The target is the anti-sigma B factor antagonist of Solidesulfovibrio carbinolicus.

Target sequence: MNNTNTAVTIALTGDITHANSSQWHERLLAALHDVKGLVVDAADLRMLSSAGLRMLLLLHRTAASRGQLLALASLPAAARDVMSVTGFLQHFAVYDNVEEAQKVLQAQP

Starting nanobody binder, numbered sequentially along its chain: QVQLVETGGGSVQAGDSLTLSCAASERLFSFDSLGWYRQVPGKEREPVAALLIDIDLINYADSVEGRFTISRDNAKNTMYLRMSSLKPEDTAVYYCAAIRFDYDGGVVIYWGQGTQVTVSS

A model of the two together, with the target as the first chain:
Amino acid sequence: MNNTNTAVTIALTGDITHANSSQWHERLLAALHDVKGLVVDAADLRMLSSAGLRMLLLLHRTAASRGQLLALASLPAAARDVMSVTGFLQHFAVYDNVEEAQKVLQAQP
Amino acid sequence: QVQLVETGGGSVQAGDSLTLSCAASERLFSFDSLGWYRQVPGKEREPVAALLIDIDLINYADSVEGRFTISRDNAKNTMYLRMSSLKPEDTAVYYCAAIRFDYDGGVVIYWGQGTQVTVSS
């Protein structure tokens, strides 16, 4: 977490709703602090609301402004389709699984 | 049955503005997202702009951001795409779409028939 040479992984799980999206935002921002990058493991993501999409976009903007890497891994098909049709997917590096995402992020200088 | 009808397409010169309209047969708030897409022959249909209705969050394709504006008039069940500073690369068939999210089964997209926009040098 405090190692700038490490890419950390945090699981994003369950329903990401208007009611809980700011708590998720704070948790993911905390994980992004003082690290090379963050892999968001979405394997157990069930539902990603509009507020969840906003939260991910804000997280992306923060990571980009700090020169940190942000990746999404294991997006369920339903979430990927929502992001794709709304054009949100273009903002993110997306990988089939966490292992692949970590390999790519760790290889960055 | 959801019906969407685009109007406002046509031929213009580079640098001109054009506004597309899309009238829906249902109230716009019954959808999760509204959007505009475009397609050049031989290429995939691509998103141009999307509006997430419940929070009014707008997302644009990088190629149009700053030039295009999506908006809506709920009383008229109509959405709009105001296109300014048009470029020849914006030449395409433009489709409006209304989208419902089915998080167990993906998305359901209702398409308009499309309207041609042609931008000459």

Every structure and outcome here is a prediction drawn from a modeled interface, not a measurement.

## Mutant 1

Problem: How does I53→V/Y103→R/G105→R/V107→P compare with the starting binder?

Solution: It scores above it and becomes the parent sequence. Binder Y103 lay against target M47; R103 keeps that contact, reaches target R46 and forms a salt bridge with target D15, a plausible source of the gain. Binder P107 covers target D81, V82 and V85 as valine did, while V53 and R105 make little or no contact. Binder F101 also gains target L53.

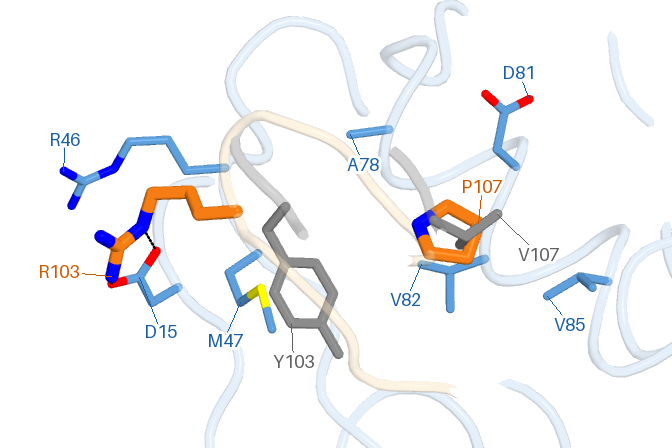
Y103→R and V107→P near target D15, M47 and V82, with old side chains gray, new ones orange and target residues blue. In every panel, a dashed line is a polar contact in that particular model; the discussion ignores those that don't recur across predictions.

## Mutant 2

Problem: What does S33→D/A50→V/I109→Y do?

Solution: It is predicted to be strongly deleterious, and no reliable complex emerges. In the parent sequence, binder A50 and, faintly, S33 meet target T86, while I109 rests on target V85. Added bulk or charge may fit poorly there.

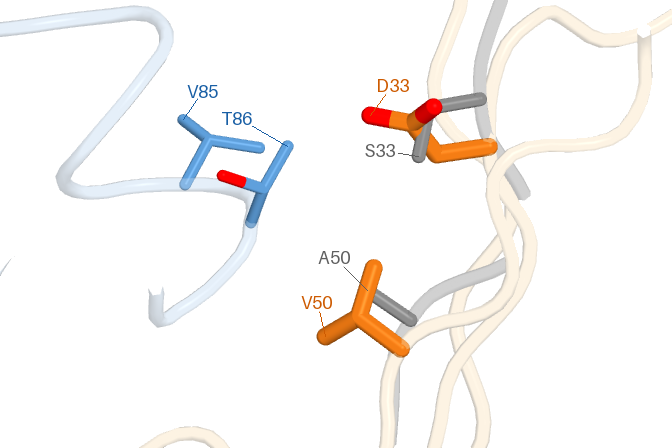
A50→V and S33→D beside target V85 and T86.

## Mutant 3

Problem: How does L52→A/L57→Y/P107→S/I109→N fare?

Solution: It scores far below the parent sequence, with its placement uncertain. Binder L52 and L57 had shared target F88, and binder P107 and I109 had shared target V85. Shortening L52 and making the latter pair polar probably strips away hydrophobic contact.

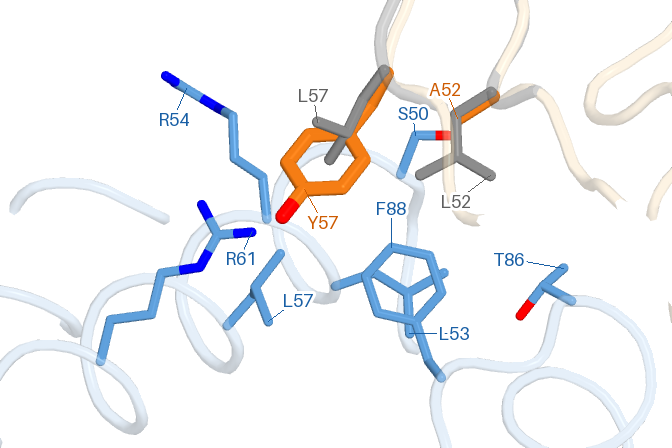
L57→Y and L52→A, overlaid on the parent pose, near target L53, R54 and F88.

## Mutant 4

Problem: What follows from L52→W/N59→L/F101→H?

Solution: The mutant falls far below the parent sequence and cannot be docked convincingly. Leucine lacks the amide with which binder N59 hydrogen-bonded to target H91 and the T86 backbone. Tryptophan may crowd target F88, and histidine may suit target L53 and V82 less than phenylalanine did.

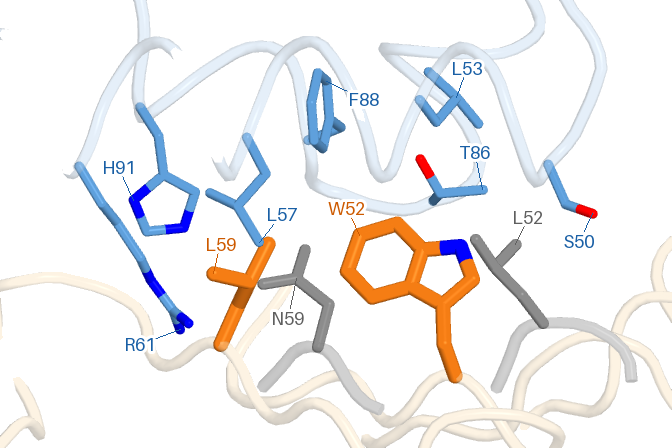
L52→W and N59→L among target L53, T86, F88 and H91.

## Mutant 5

Problem: Where does N59→L/R103→Q/R105→L/I109→S land?

Solution: It scores far below the parent sequence, leaving no trustworthy interface. The edits remove the binder's N59 amide, the charge paired with target D15 and a hydrophobic partner of target V85. Any of these losses could matter.

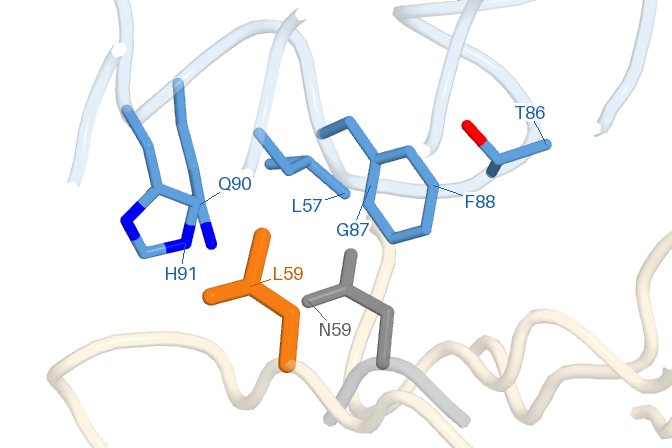
N59→L facing target T86, G87, F88 and H91.

## Mutant 6

Problem: What is predicted for S33→T/R103→E/D104→L/G106→D?

Solution: The set is predicted to be highly deleterious. Binder E103 loses the salt bridge to target D15 and only grazes target M47, while binder D106 brings a negative charge near target D81. Repulsion from these target acids is a likely cause. Packing on target L53 and V85 also thins.

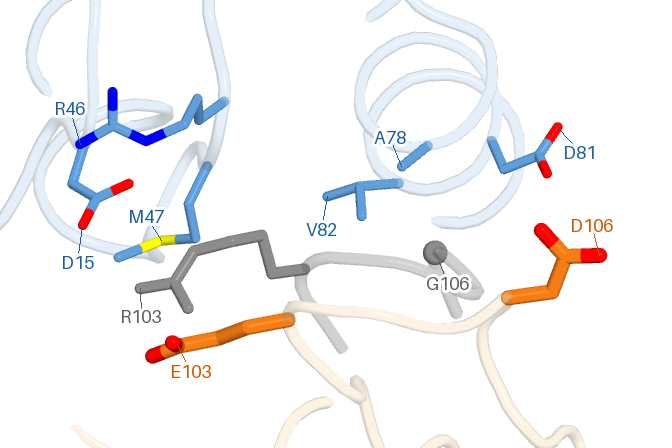
R103→E and G106→D near target D15, M47 and D81.

## Mutant 7

Problem: How does the binder respond to D54→S/I55→Y/I99→R/G106→Y?

Solution: It scores far below the parent sequence, with no dependable bound arrangement. Binder D54 had hydrogen-bonded to target S50, with I55 against target S50 and R54. Both contacts may be disturbed, and arginine seems a poor replacement for binder I99 against nonpolar target V85.

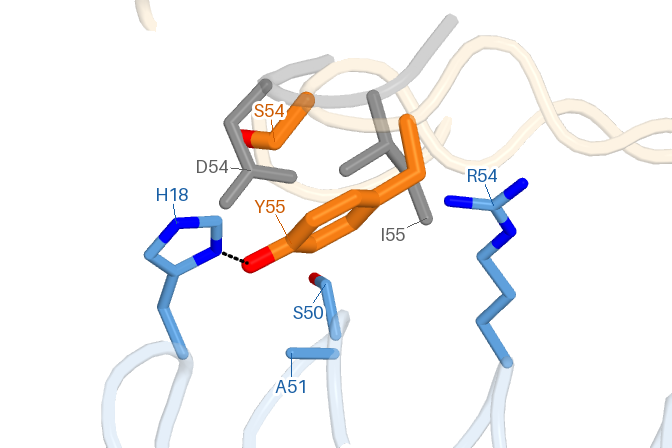
I55→Y and D54→S near target H18, S50 and R54.

## Mutant 8

Problem: What comes of L52→M/I55→N/N59→M/F101→V?

Solution: A strongly deleterious effect is predicted, and the complex is unresolved. All four positions had touched the target. Methionine cannot reproduce the hydrogen bonds of binder N59, and valine may be too short to span target L53, V82 and T86 as binder F101 did.

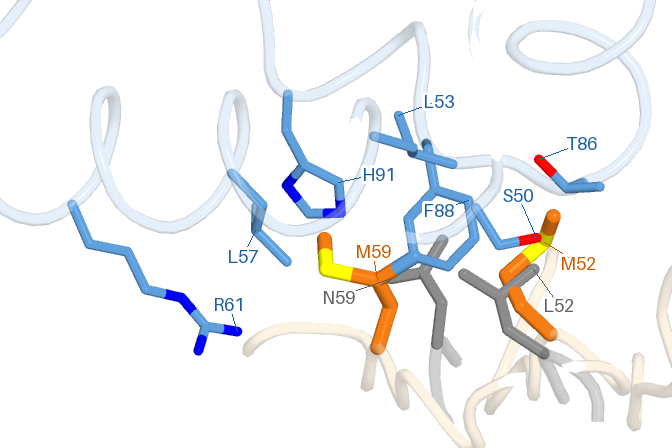
N59→M and L52→M beside target L53, F88 and H91.

## Mutant 9

Problem: How does D32→N/D102→R/G106→S/I109→V fare?

Solution: It is predicted to be beneficial and becomes the parent sequence. Binder G106 only brushed target A78 and V82, whereas S106 offers a hydroxyl and hydrogen-bonds to target D81. The unedited binder D104 gains a salt bridge with target R46. These links may outweigh the packing lost between binder R103 and target R46, and between binder P107 and target V85. Binder V109 still meets target V85, while N32 and R102 have little or no contact.

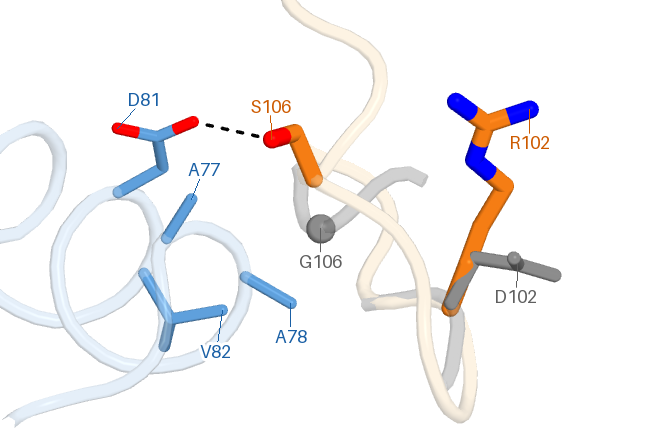
G106→S and D102→R, shown with target A78, D81 and V82.

## Mutant 10

Problem: What does F29→S/S33→A/I58→P do?

Solution: It scores above the parent sequence, and all three edits carry forward. The contacts do not explain why. Before and after, binder positions 29 and 58 have no lasting target partner, and position 33 only skims target T86.

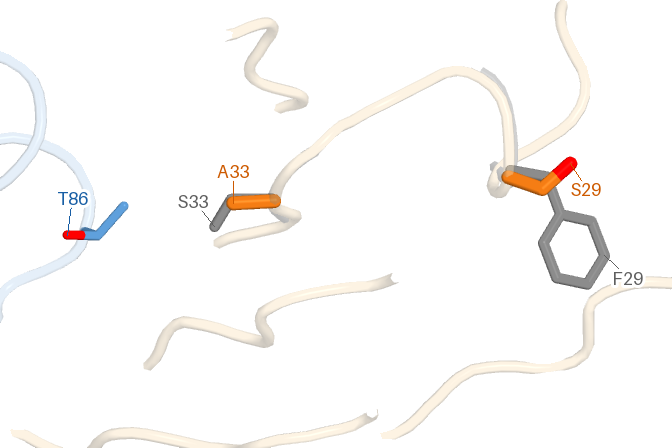
S33→A and F29→S, shown with target T86.

## Mutant 11

Problem: Where does D54→Q/N59→Y/I99→H land?

Solution: It lands far below the parent sequence, without a credible pose. Binder D54 had hydrogen-bonded to target H18 and S50, and binder N59 to target H91 and the T86 and G87 backbone. Longer side chains, even polar ones, may miss that geometry.

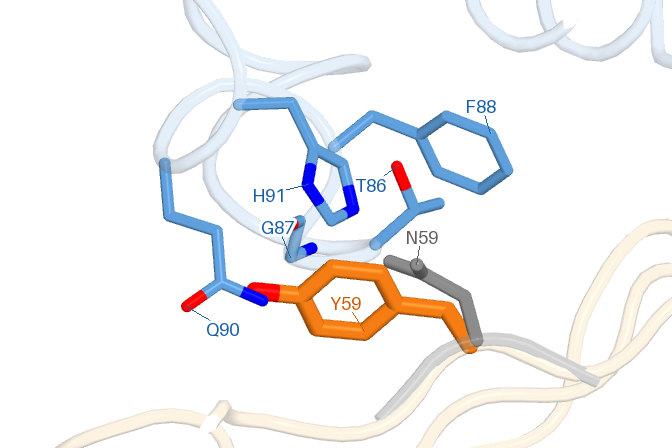
N59→Y, overlaid on the parent pose, near target T86, G87 and H91.

## Mutant 12

Problem: What is the effect of L57→I/F101→Y/D104→S?

Solution: It is predicted to be deleterious. Binder Y101 gains a hydrogen bond to target S50 but gives up target L53 and T86. Binder S104 keeps the backbone hydrogen bond to target R46 without the salt bridge, and binder I57 scarcely reaches target R54. The new bond apparently does not repay these losses.

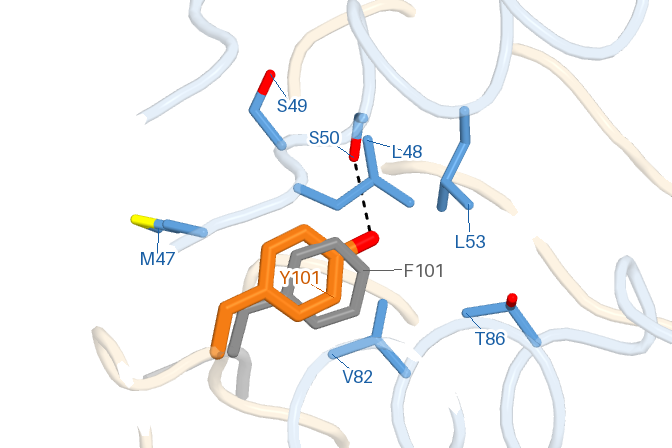
F101→Y among target M47, S50, L53, V82 and T86.

## Mutant 13

Problem: How does A50→Y/I99→F/F101→S/P107→L compare with the parent sequence?

Solution: It scores far below it, and its position on the target is unclear. Serine probably leaves a gap where binder F101 met target S49, L53, V82 and T86. Tyrosine may also overfill the space binder A50 occupied beside target T86.

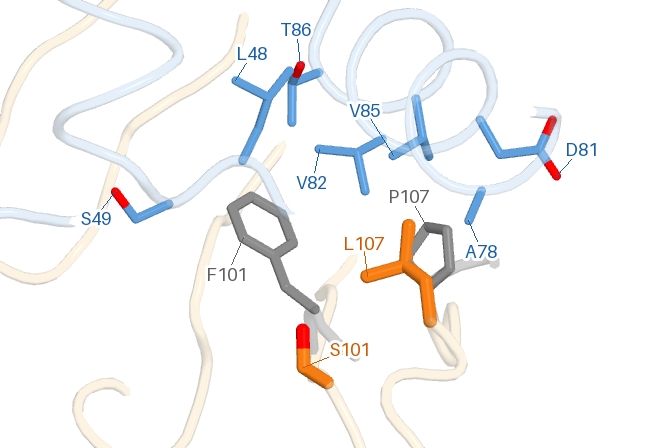
F101→S and P107→L, overlaid on the parent pose, near target S49, D81, V82 and T86.

## Mutant 14

Problem: What happens with N32→S/A50→M/D54→S/N59→I?

Solution: The combination is predicted to be strongly deleterious. Binder I59 still touches target F88 but loses asparagine's hydrogen bonds, and binder S54 loses those to target H18 and S50. The bond from the binder's Y60 backbone to target Q90 goes too. Since binder M50 retains contact with target T86, the missing polar links seem the likelier cause.

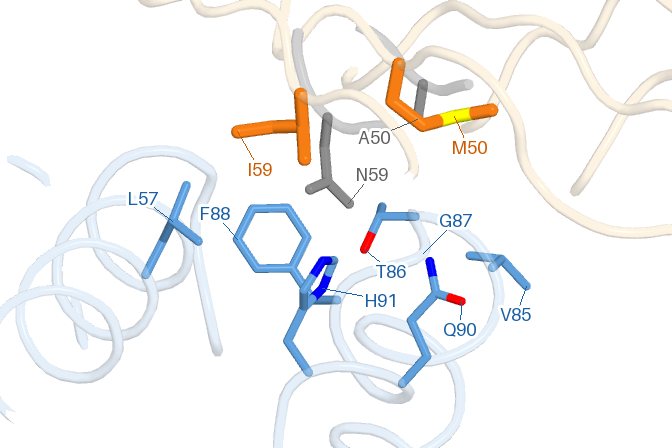
N59→I and A50→M near target T86, F88, Q90 and H91.

## Mutant 15

Problem: What is predicted for L57→T/R103→D/S106→D?

Solution: It scores far below the parent sequence. Binder T57 still meets target R54, but D103 loses its hold on target D15, R46 and M47. Binder D106 trades a hydrogen bond to target D81 for a like-charge encounter. As in mutant 6, acids at 103 and 106 appear unsuitable, though neither is tested alone.

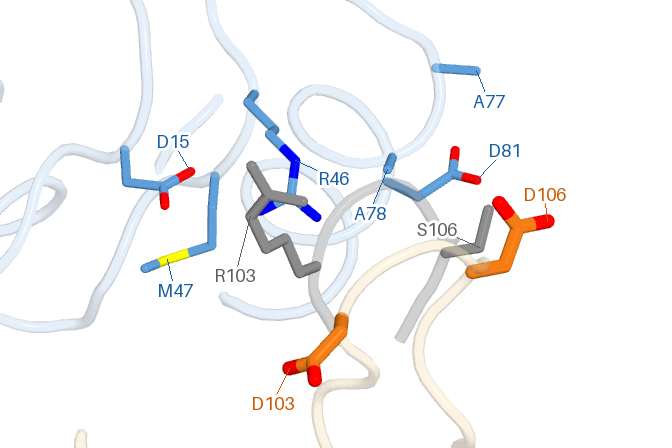
S106→D and R103→D near target D15, R46 and D81.

## Mutant 16

Problem: How does I99→F/D104→N/S106→P fare?

Solution: The mutant scores below the parent sequence. Binder F99 rests on target V85 as isoleucine did. However, uncharged N104 loses the salt bridge and backbone bond to target R46, and P106 loses the hydrogen bond to target D81, which plausibly explains the drop.

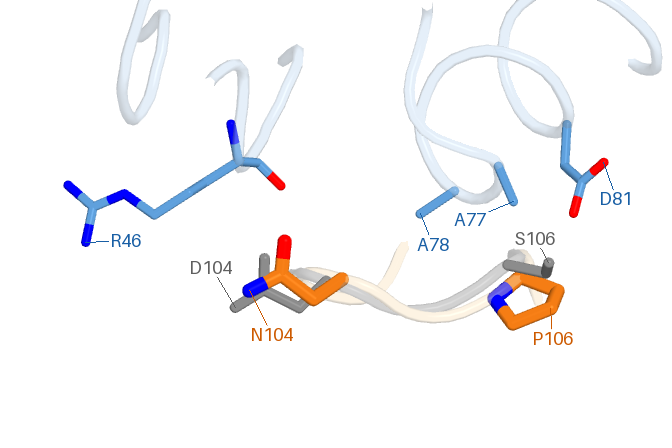
D104→N and S106→P beside target R46, A78 and D81.

## What the predictions favor

The best design is mutant 10, which also carries the edits of mutants 1 and 9 and scores far above the starting binder.

Final sequence: QVQLVETGGGSVQAGDSLTLSCAASERLSSFNALGWYRQVPGKEREPVAALLVDIDLPNYADSVEGRFTISRDNAKNTMYLRMSSLKPEDTAVYYCAAIRFRRDRSPVVYWGQGTQVTVSS

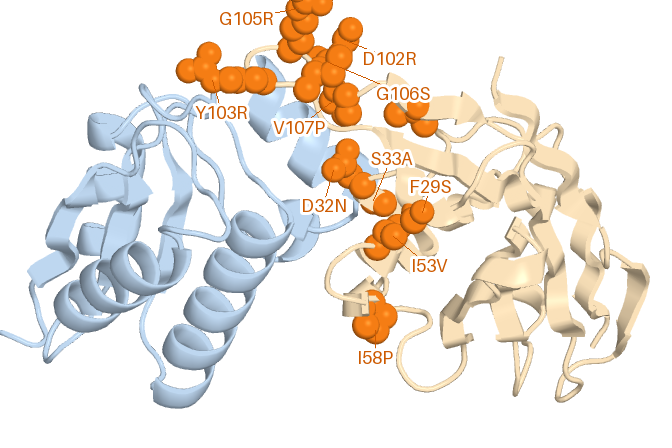
The whole final complex, with the target pale blue, the binder pale orange and side chains that differ from the start as orange spheres.

Because edits always come in groups, preferences at single positions are inferences. The predictions favor a hydrophobic center: binder L52 against target L53 and F88, F101 across target L53, V82 and T86, I99 on target V85, and a small A50 beside target T86. Aliphatic binder I55 and L57 lie along target R54.

Around that center, they favor short polar side chains, with binder D54 bonding to target H18 and S50, and N59 to target H91 and the T86 and G87 backbone. Framework Y37 and Y60 of the binder add hydrogen bonds to target V85 and Q90. In CDR3, they favor positive R103 for target D15, negative D104 for target R46, and a small hydrogen-bond donor, S106, for target D81.

On the binder, the predictions argue against acids at 103 and 106, loss of the acid at 104, added bulk at 50, smaller or more polar residues at 101, and replacement of L52, D54 or N59.